Minibinder design against an OsmC family peroxiredoxin

The starting design is a 79-residue minibinder that lays its first two helices against an OsmC family peroxiredoxin from Chloroflexota. The first helix runs across a largely hydrophobic surface built from target helices and strands, and the second sits beside a stretch bearing two histidines. Every structure and outcome here is an in silico prediction, with nothing measured at the bench.

Target sequence, which may be one domain of the protein: MSERVVVYQDKSFRTSFRAADPNEEDNSIIETVMHLHNLTPYGMLLASLGACTAIVVNTYARNHGIPLRGISVDSAYERVFADDCEDCDIENNYEEVIREKVEFEGDLDESQLKRLHKVVKACSVRRLLENGIRVISD

Starting design: NEEERDKFLMLLAAMGYYLLKAAAANDDDEDFEYFKKMFQFANNLLKKSKDPKVRKKAEEAEKDFNKVVKAYEEYKAAQ

The two are predicted to dock like this:
Amino acid sequence: MSERVVVYQDKSFRTSFRAADPNEEDNSIIETVMHLHNLTPYGMLLASLGACTAIVVNTYARNHGIPLRGISVDSAYERVFADDCEDCDIENNYEEVIREKVEFEGDLDESQLKRLHKVVKACSVRRLLENGIRVISD
Amino acid sequence: NEEERDKFLMLLAAMGYYLLKAAAANDDDEDFEYFKKMFQFANNLLKKSKDPKVRKKAEEAEKDFNKVVKAYEEYKAAQ
């Protein structure tokens, strides 16, 4: 199962969401999401990450006169198996990551692009995910 | 573990908040109401947290949320 959501937002903050079918192994085919509340829990999390990133970047660009026409945030869950010691059994050692690809549309110079890439990290959903939430069993 | 519960609620509130803003920008009443309820559920619990830093953040988040809701309601009333 491979969850993937692509969020696109134009300069007017109109936002489109496309998602891979969570029941398909191939996440290269993405379909328009008509209602966000019908997404799976993982899909909704990815959609919120993309929307948060887009809104924060778009808001920054507007406030600083950066000519951003649109932003695309392509996010997917990925399992990455840790490379470990030569004698270790790695079959149960993996980490789950969110792979995020951000693309900016606009006539942007190098300085503006660097500023926007830094702003991507200011999203609160990103910060909460990166700080971690432990699940503790009794 | 109240600290871990608060972190989960803060994530849920942030998810609701940003999807609420996207729904508003898209003029999508159904998603707007859904994410409004999601934010309110999570953030109202955060406002009752035993951690004063969490309560302060929840009060600030509510102000931002109220602005989004007010702006959307004014937009709809002007339609």

Along the binder's first helix, L11 nestles among the target's L45, L128, L129 and I133, while M15, Y18 and L19 cover the surface around the target's S48 and C52. Farther on, the binder's A22, A25 and N26 meet the target strand carrying F13, T15 and F17. On the second helix, the binder's E30, D31, Y34 and F35 gather around the target's H35, L36, H37 and M44. Each mutant is made from the current lead, initially this design, and compared with it. All swaps are in the binder.

The first mutant is M15Q, at a first-helix methionine lying against the target's M44, L45 and S48. The swap is predicted to be tolerated, and the lead stays as it is. Glutamine keeps L45 and S48 but gives up M44. It is about as long as methionine, which probably lets it fill much of the same space despite its polar tip.

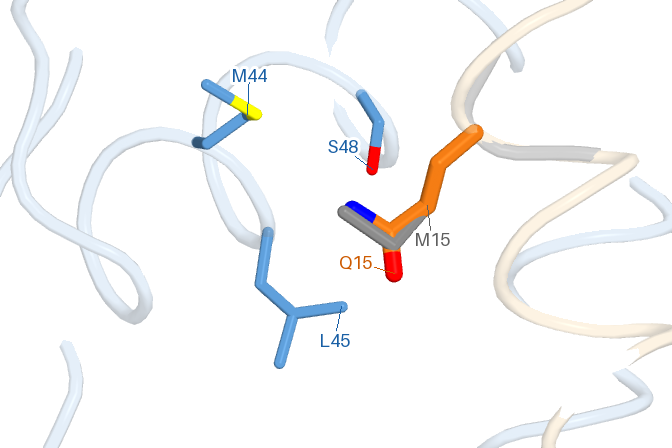
M15Q beside the target's M44, L45 and S48, with the old side chain in gray, the new one in orange and target residues in blue. In every panel, a dashed line is a polar contact in that particular model; the text follows the consensus of the predictions, so the two can differ.

N26Y replaces an asparagine at the end of the first helix that rests on the target's T15 and hydrogen bonds to its backbone. This is predicted to be damaging. The tyrosine reaches the target's F17 and L36 instead, and the backbone bond disappears. Elsewhere, the binder's A25 leaves the target's F13 and the binder's F35 trades M44 for H37, while the binder's D28 gains a hydrogen bond to H35. A small amide seems to suit the strand better than a bulky ring does.

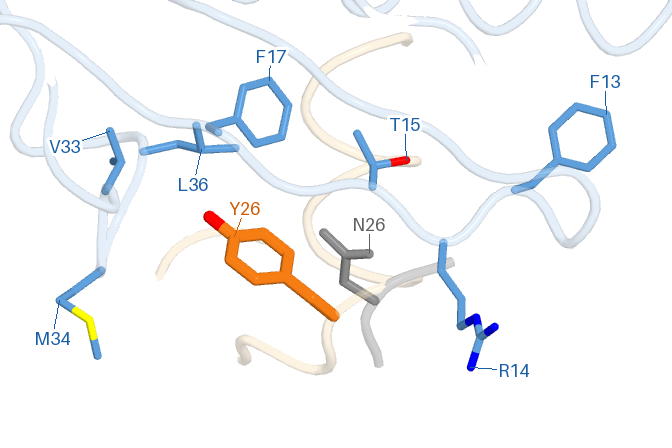
N26Y, with target residues including F13, T15, F17 and L36.

L11V shortens the leucine that sits among the target's L45, L128, L129 and I133. The prediction is that this is damaging. Valine holds L128 and I133 but loses L45 and L129. The binder's Y18 and L19 pick up the target's V125 and L36, respectively, and the binder's F35 loses M44. Valine may simply be too small to fill this hydrophobic pocket.

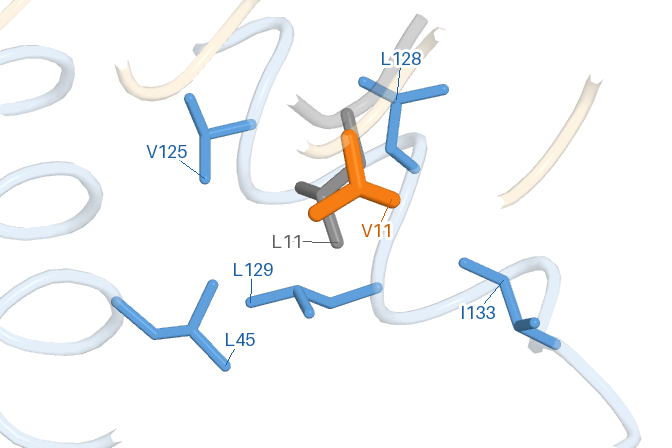
L11V among the target's L45, V125, L128, L129 and I133.

On the second helix, Y34T removes a ring that leans against the target's H37. The mutant is predicted to be damaging. Threonine only grazes the histidine, and the first helix's contacts shift too, with L19, A25 and N26 losing their packing against the target's F17, F13 and T15. New contacts from the binder's L19 to L36 and from its D28 to H35 do not compensate. Threonine probably lacks the ring's reach, and it is also less favorable in a helix.

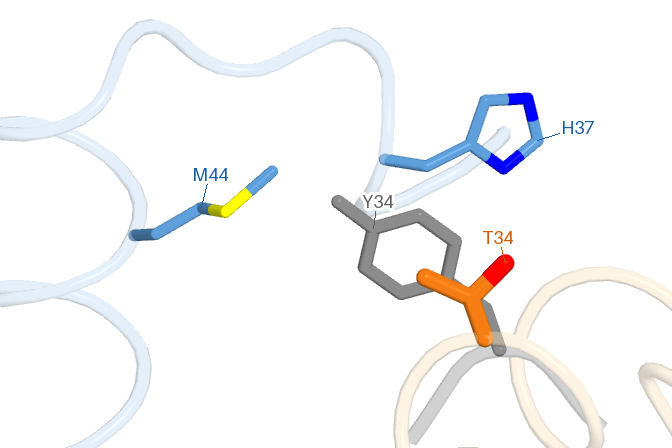
Y34T next to the target's H37 and M44.

The next mutant combines A22S and D31Q. The binder's A22 lies against the target's T15 and F17, while its D31 contacts H35 and L36 and hydrogen bonds to both H37 and the backbone of L36. Together the swaps are predicted to be severely damaging. The model cannot place the binder reliably, so there are no new contacts to interpret. A hydroxyl in the alanine's snug site or the loss of the aspartate's charge and shape could be responsible, and this mutant cannot separate them.

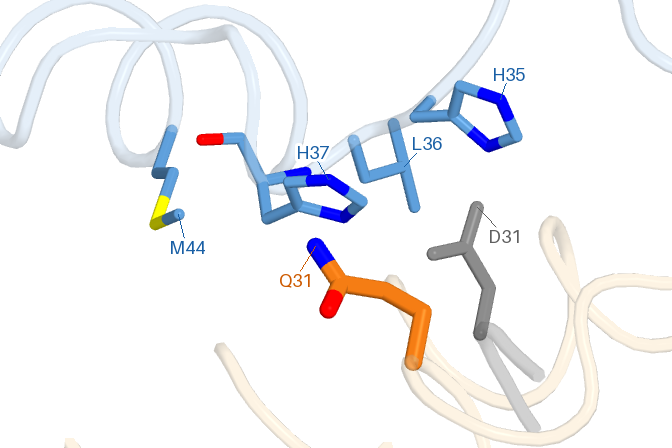
The D31Q swap, with the target's H35, L36, H37 and M44.

Y18W enlarges the first-helix aromatic that covers the target's C52 and I55. It is predicted to be advantageous, and this mutant becomes the current lead. Tryptophan keeps both contacts, extends to the target's V56 and forms a hydrogen bond with S124. The indole likely fits well because it offers a broader hydrophobic face together with an NH that can serve a nearby hydroxyl.

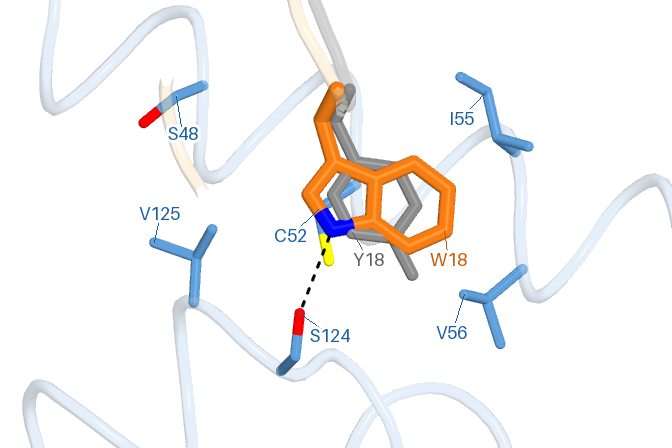
Y18W, with target residues including C52, I55, V56 and S124.

M10Q alters a first-helix methionine whose partner is the target's L128. The swap is predicted to be tolerated and is not kept. Glutamine makes only glancing contact with L128, which suggests that close packing from this position contributes little.

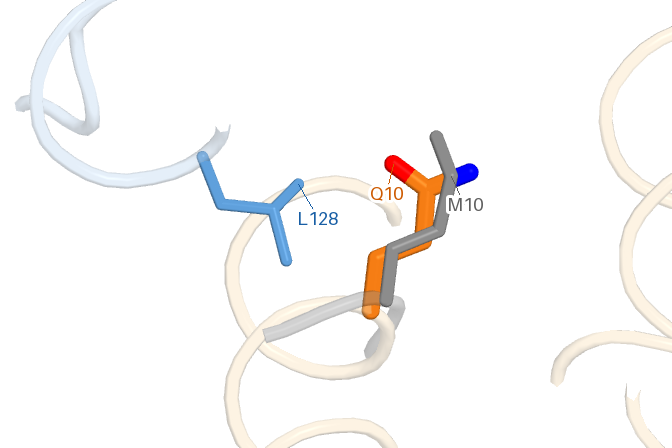
M10Q beside the target's L128.

L11I returns to the leucine surrounded by the target's L45, L128, L129 and I133. Isoleucine is predicted to be tolerated, leaving the lead unchanged. It retains close contact only with I133, and the binder also loses E4's hydrogen bond to the backbone of the target's R134 and F35's contact with M44. The contacts do not explain why this fares better than valine did. Keeping leucine's volume may help, although the two swaps were made in different leads.

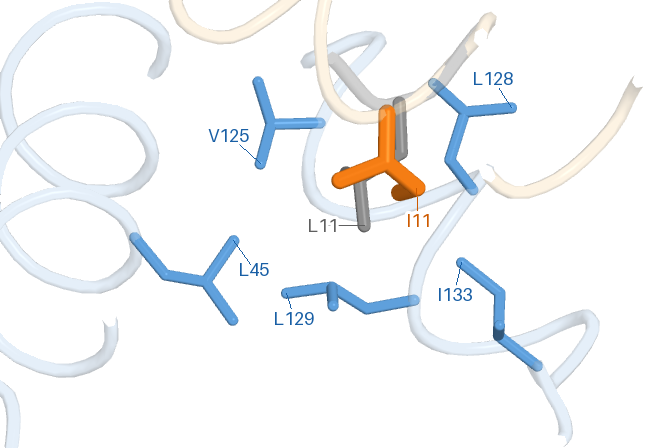
L11I among the target's L45, V125, L128, L129 and I133.

E4R reverses a charge near the start of the first helix. In the current lead, this glutamate forms a salt bridge with the target's R134, hydrogen bonds to its backbone and touches I136. The reversal is predicted to be tolerated, and the lead keeps E4. Arginine preserves only the I136 contact, so the salt bridge appears dispensable, as ion pairs at the wet rim of an interface often are.

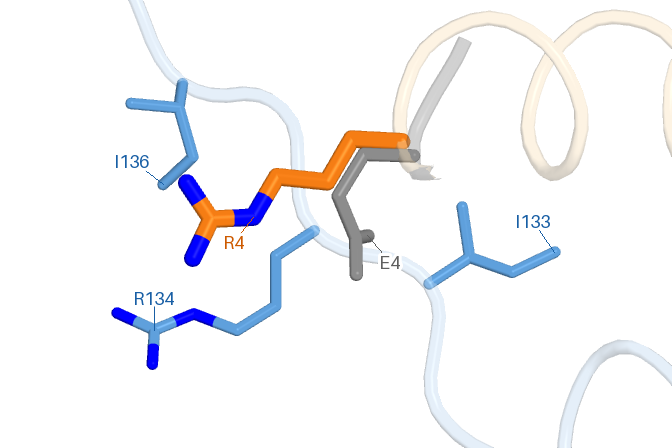
E4R near the target's I133, R134 and I136.

F8S replaces a first-helix phenylalanine that only brushes the target's I133. The swap is predicted to be advantageous and joins Y18W in the current lead. Serine has equally faint contact with I133, so the contacts do not account for the gain. One possibility is that a large hydrophobic ring with little to bury against is better replaced by something small and polar.

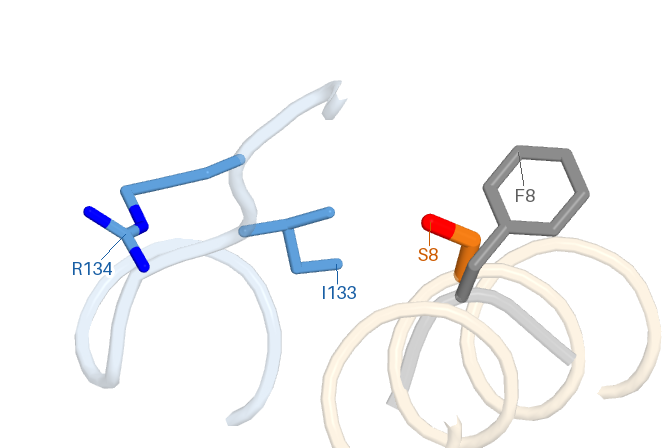
F8S near the target's I133 and R134.

M15Q is now made in the lead carrying Y18W and F8S, where the methionine still meets the target's M44, L45 and S48. This time it is predicted to be advantageous, and it is carried forward. As before, glutamine keeps L45 and S48 and lets go of M44. The same contact change accompanies a neutral result in the starting design, so the benefit may depend on the accompanying swaps in a way the contacts do not reveal.

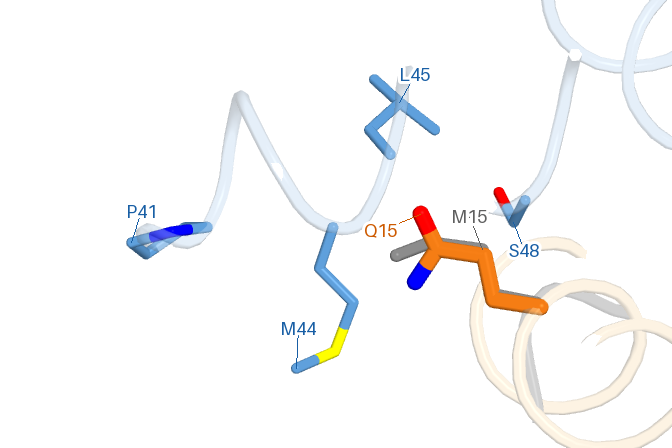
M15Q with the target's P41, M44, L45 and S48.

L19F puts a ring in place of the first-helix leucine that fits against the target's F17, A47 and S48. The effect is predicted to be severely damaging, and no dependable bound arrangement emerges. With the helix lying close to small target residues here, a rigid phenyl ring probably has too little room.

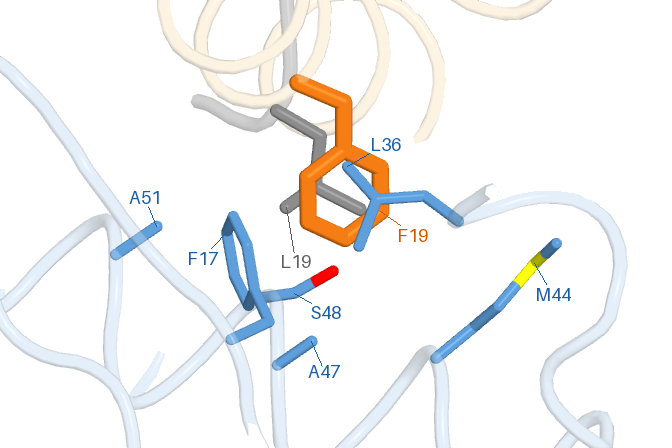
L19F, with target residues including F17, A47, S48 and A51.

D31K changes only the second-helix aspartate that touches the target's H35 and L36 and bonds to H37 and the L36 backbone. It too is predicted to be severely damaging, with the binder's position left uncertain. Lysine is long and positive and cannot accept hydrogen bonds through its side chain, so it is unlikely to reproduce what a short carboxylate does here.

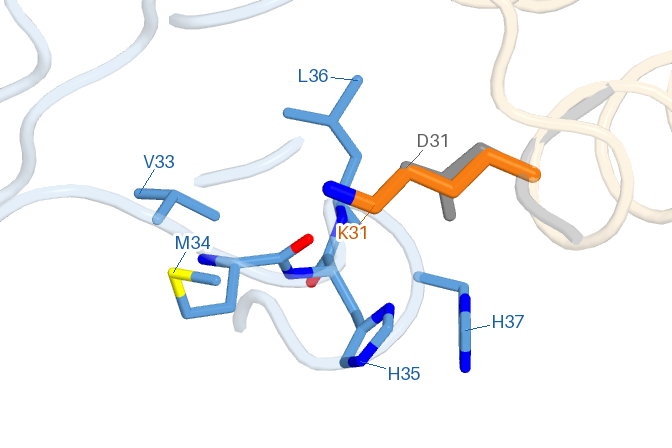
D31K laid onto the earlier design's pose, with target residues including H35, L36 and H37.

M10T and D31N come together, changing the methionine against the target's L128 and the aspartate bonded to the target's H37 and L36 backbone. The pair is predicted to be severely damaging and yields no trustworthy complex. Asparagine is close to aspartate in shape but uncharged. Since glutamine is tolerated at binder position 10, D31N is the likelier cause, though threonine could also weaken the first helix and neither swap is isolated.

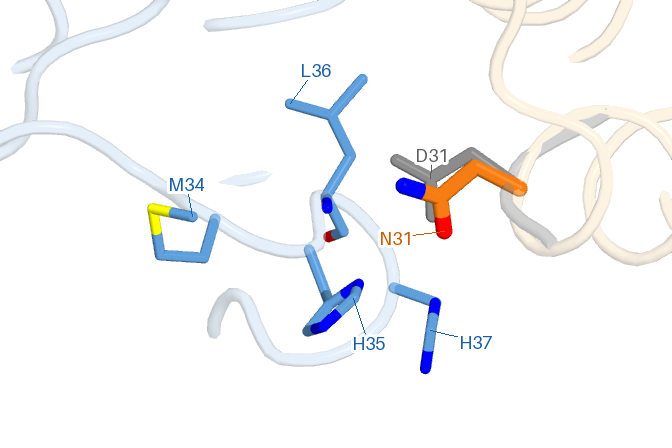
D31N laid onto the earlier design's pose, with the target's M34, H35, L36 and H37.

A14S adds a hydroxyl to a first-helix alanine in light contact with the target's S124, V125 and L128. The swap is predicted to be damaging, even though serine gains a hydrogen bond to S124. That bond may not repay the cost of stripping water from a hydroxyl in mostly nonpolar surroundings, and serine supports a helix less well than alanine.

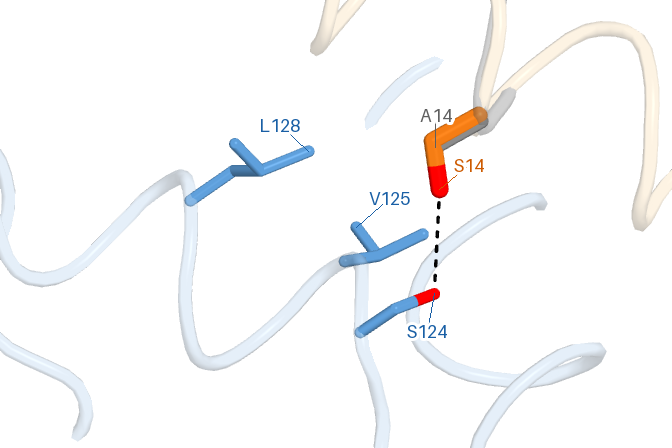
A14S facing the target's S124, V125 and L128.

E4W revisits the glutamate, which in the current lead only skims the target's R134 and I136. Tryptophan here is predicted to be damaging. It hydrogen bonds to the backbone of R134, but the binder's L11 loses the target's L129. Because arginine is tolerated, the missing negative charge is an unlikely explanation. The rigid ring may instead disturb how this end of the helix sits.

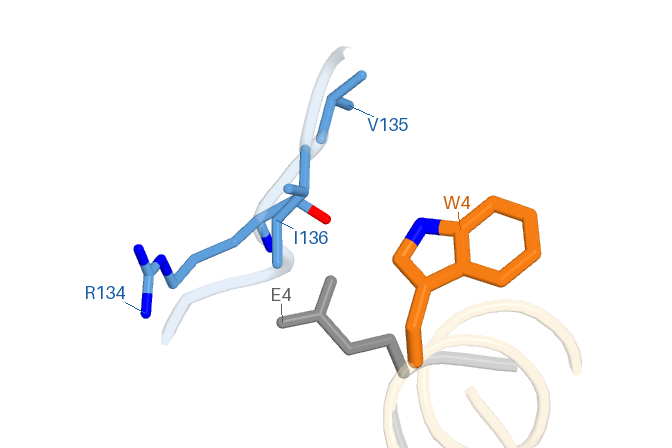
E4W beside the target's R134, V135 and I136.

D31S shortens the aspartate that contacts the target's H35, L36 and H37. This swap is predicted to be severely damaging. Serine remains loosely in touch with L36 and H37 but makes neither of the aspartate's hydrogen bonds. Taken with the other mutants at this position, it suggests that polarity alone is insufficient and that the site needs aspartate's particular reach and charge.

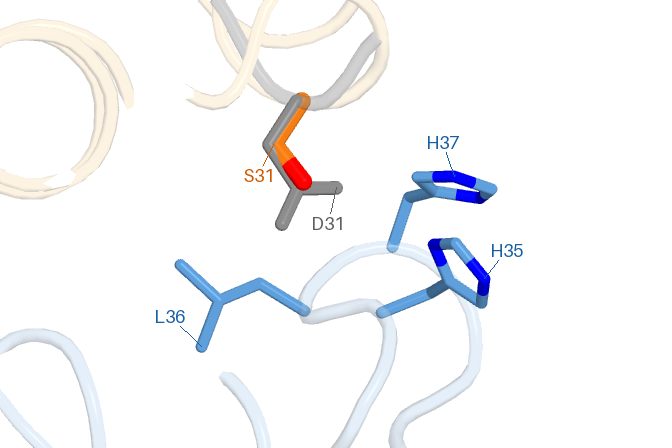
D31S with the target's H35, L36 and H37.

M10L and F35V are made together, at the methionine touching the target's L128 and the second-helix phenylalanine lying against the target's L36 and M44. The combination is predicted to be advantageous and becomes the current lead. Both new residues make only slight contact, L10 with L128 and V35 with L36. However, the binder's L19 gains the target's L36 and M44, and its K7 gains I133. The binder's A22 loses F17, and its E30 and D31 lose their packing and hydrogen bond, respectively, with H37. Removing the ring may let L19 settle into the vacated space, but neither swap can be credited alone.

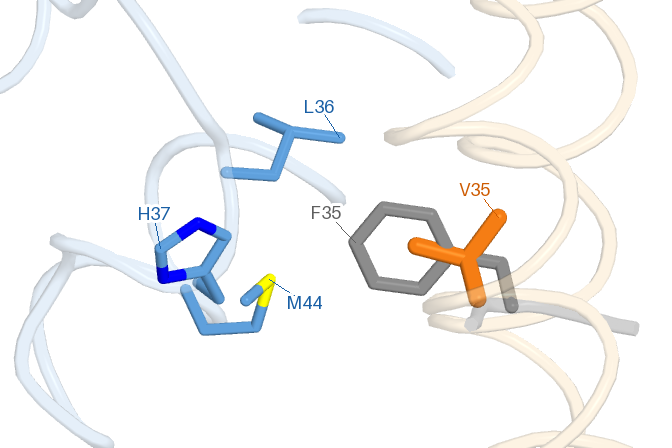
The F35V swap, with the target's L36, H37 and M44.

That mutant is the best design overall. It carries F8S, M10L, M15Q, Y18W and F35V, is predicted to bind far better than the starting design, and has a confidently modelled interface.

Final design: NEEERDKSLLLLAAQGYWLLKAAAANDDDEDFEYVKKMFQFANNLLKKSKDPKVRKKAEEAEKDFNKVVKAYEEYKAAQ

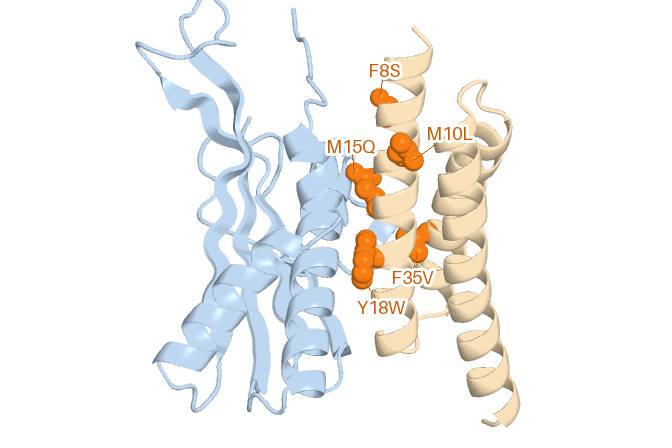
The final complex, with the target in pale blue, the binder in pale orange and side chains that differ from the start as orange spheres.

Against this target, the predictions favor a first helix with closely fitted hydrophobic side chains. Binder position 11 suits leucine, or isoleucine, in the pocket by the target's L128 and I133. Position 18 favors tryptophan, covering the target's C52, I55 and V56 and bonding to S124. Position 19 favors leucine between the target's F17, L36, M44, A47 and S48. Alanine is preferred to serine at 14, and glutamine works at 15.

The favored polar anchors are the binder's N26 and D31, which bond to the target backbone at T15 and L36, supported by the binder's Y34 ring against H37. Binder positions 4, 8 and 10 appear to contribute little direct contact, with serine preferred to phenylalanine at 8, and valine at 35 is favored in combination with leucine at 10. The predictions argue against replacing D31, putting bulky rings at 4, 19 or 26, or shrinking L11 or Y34. An added hydrogen bond is not in itself a sign of a better design.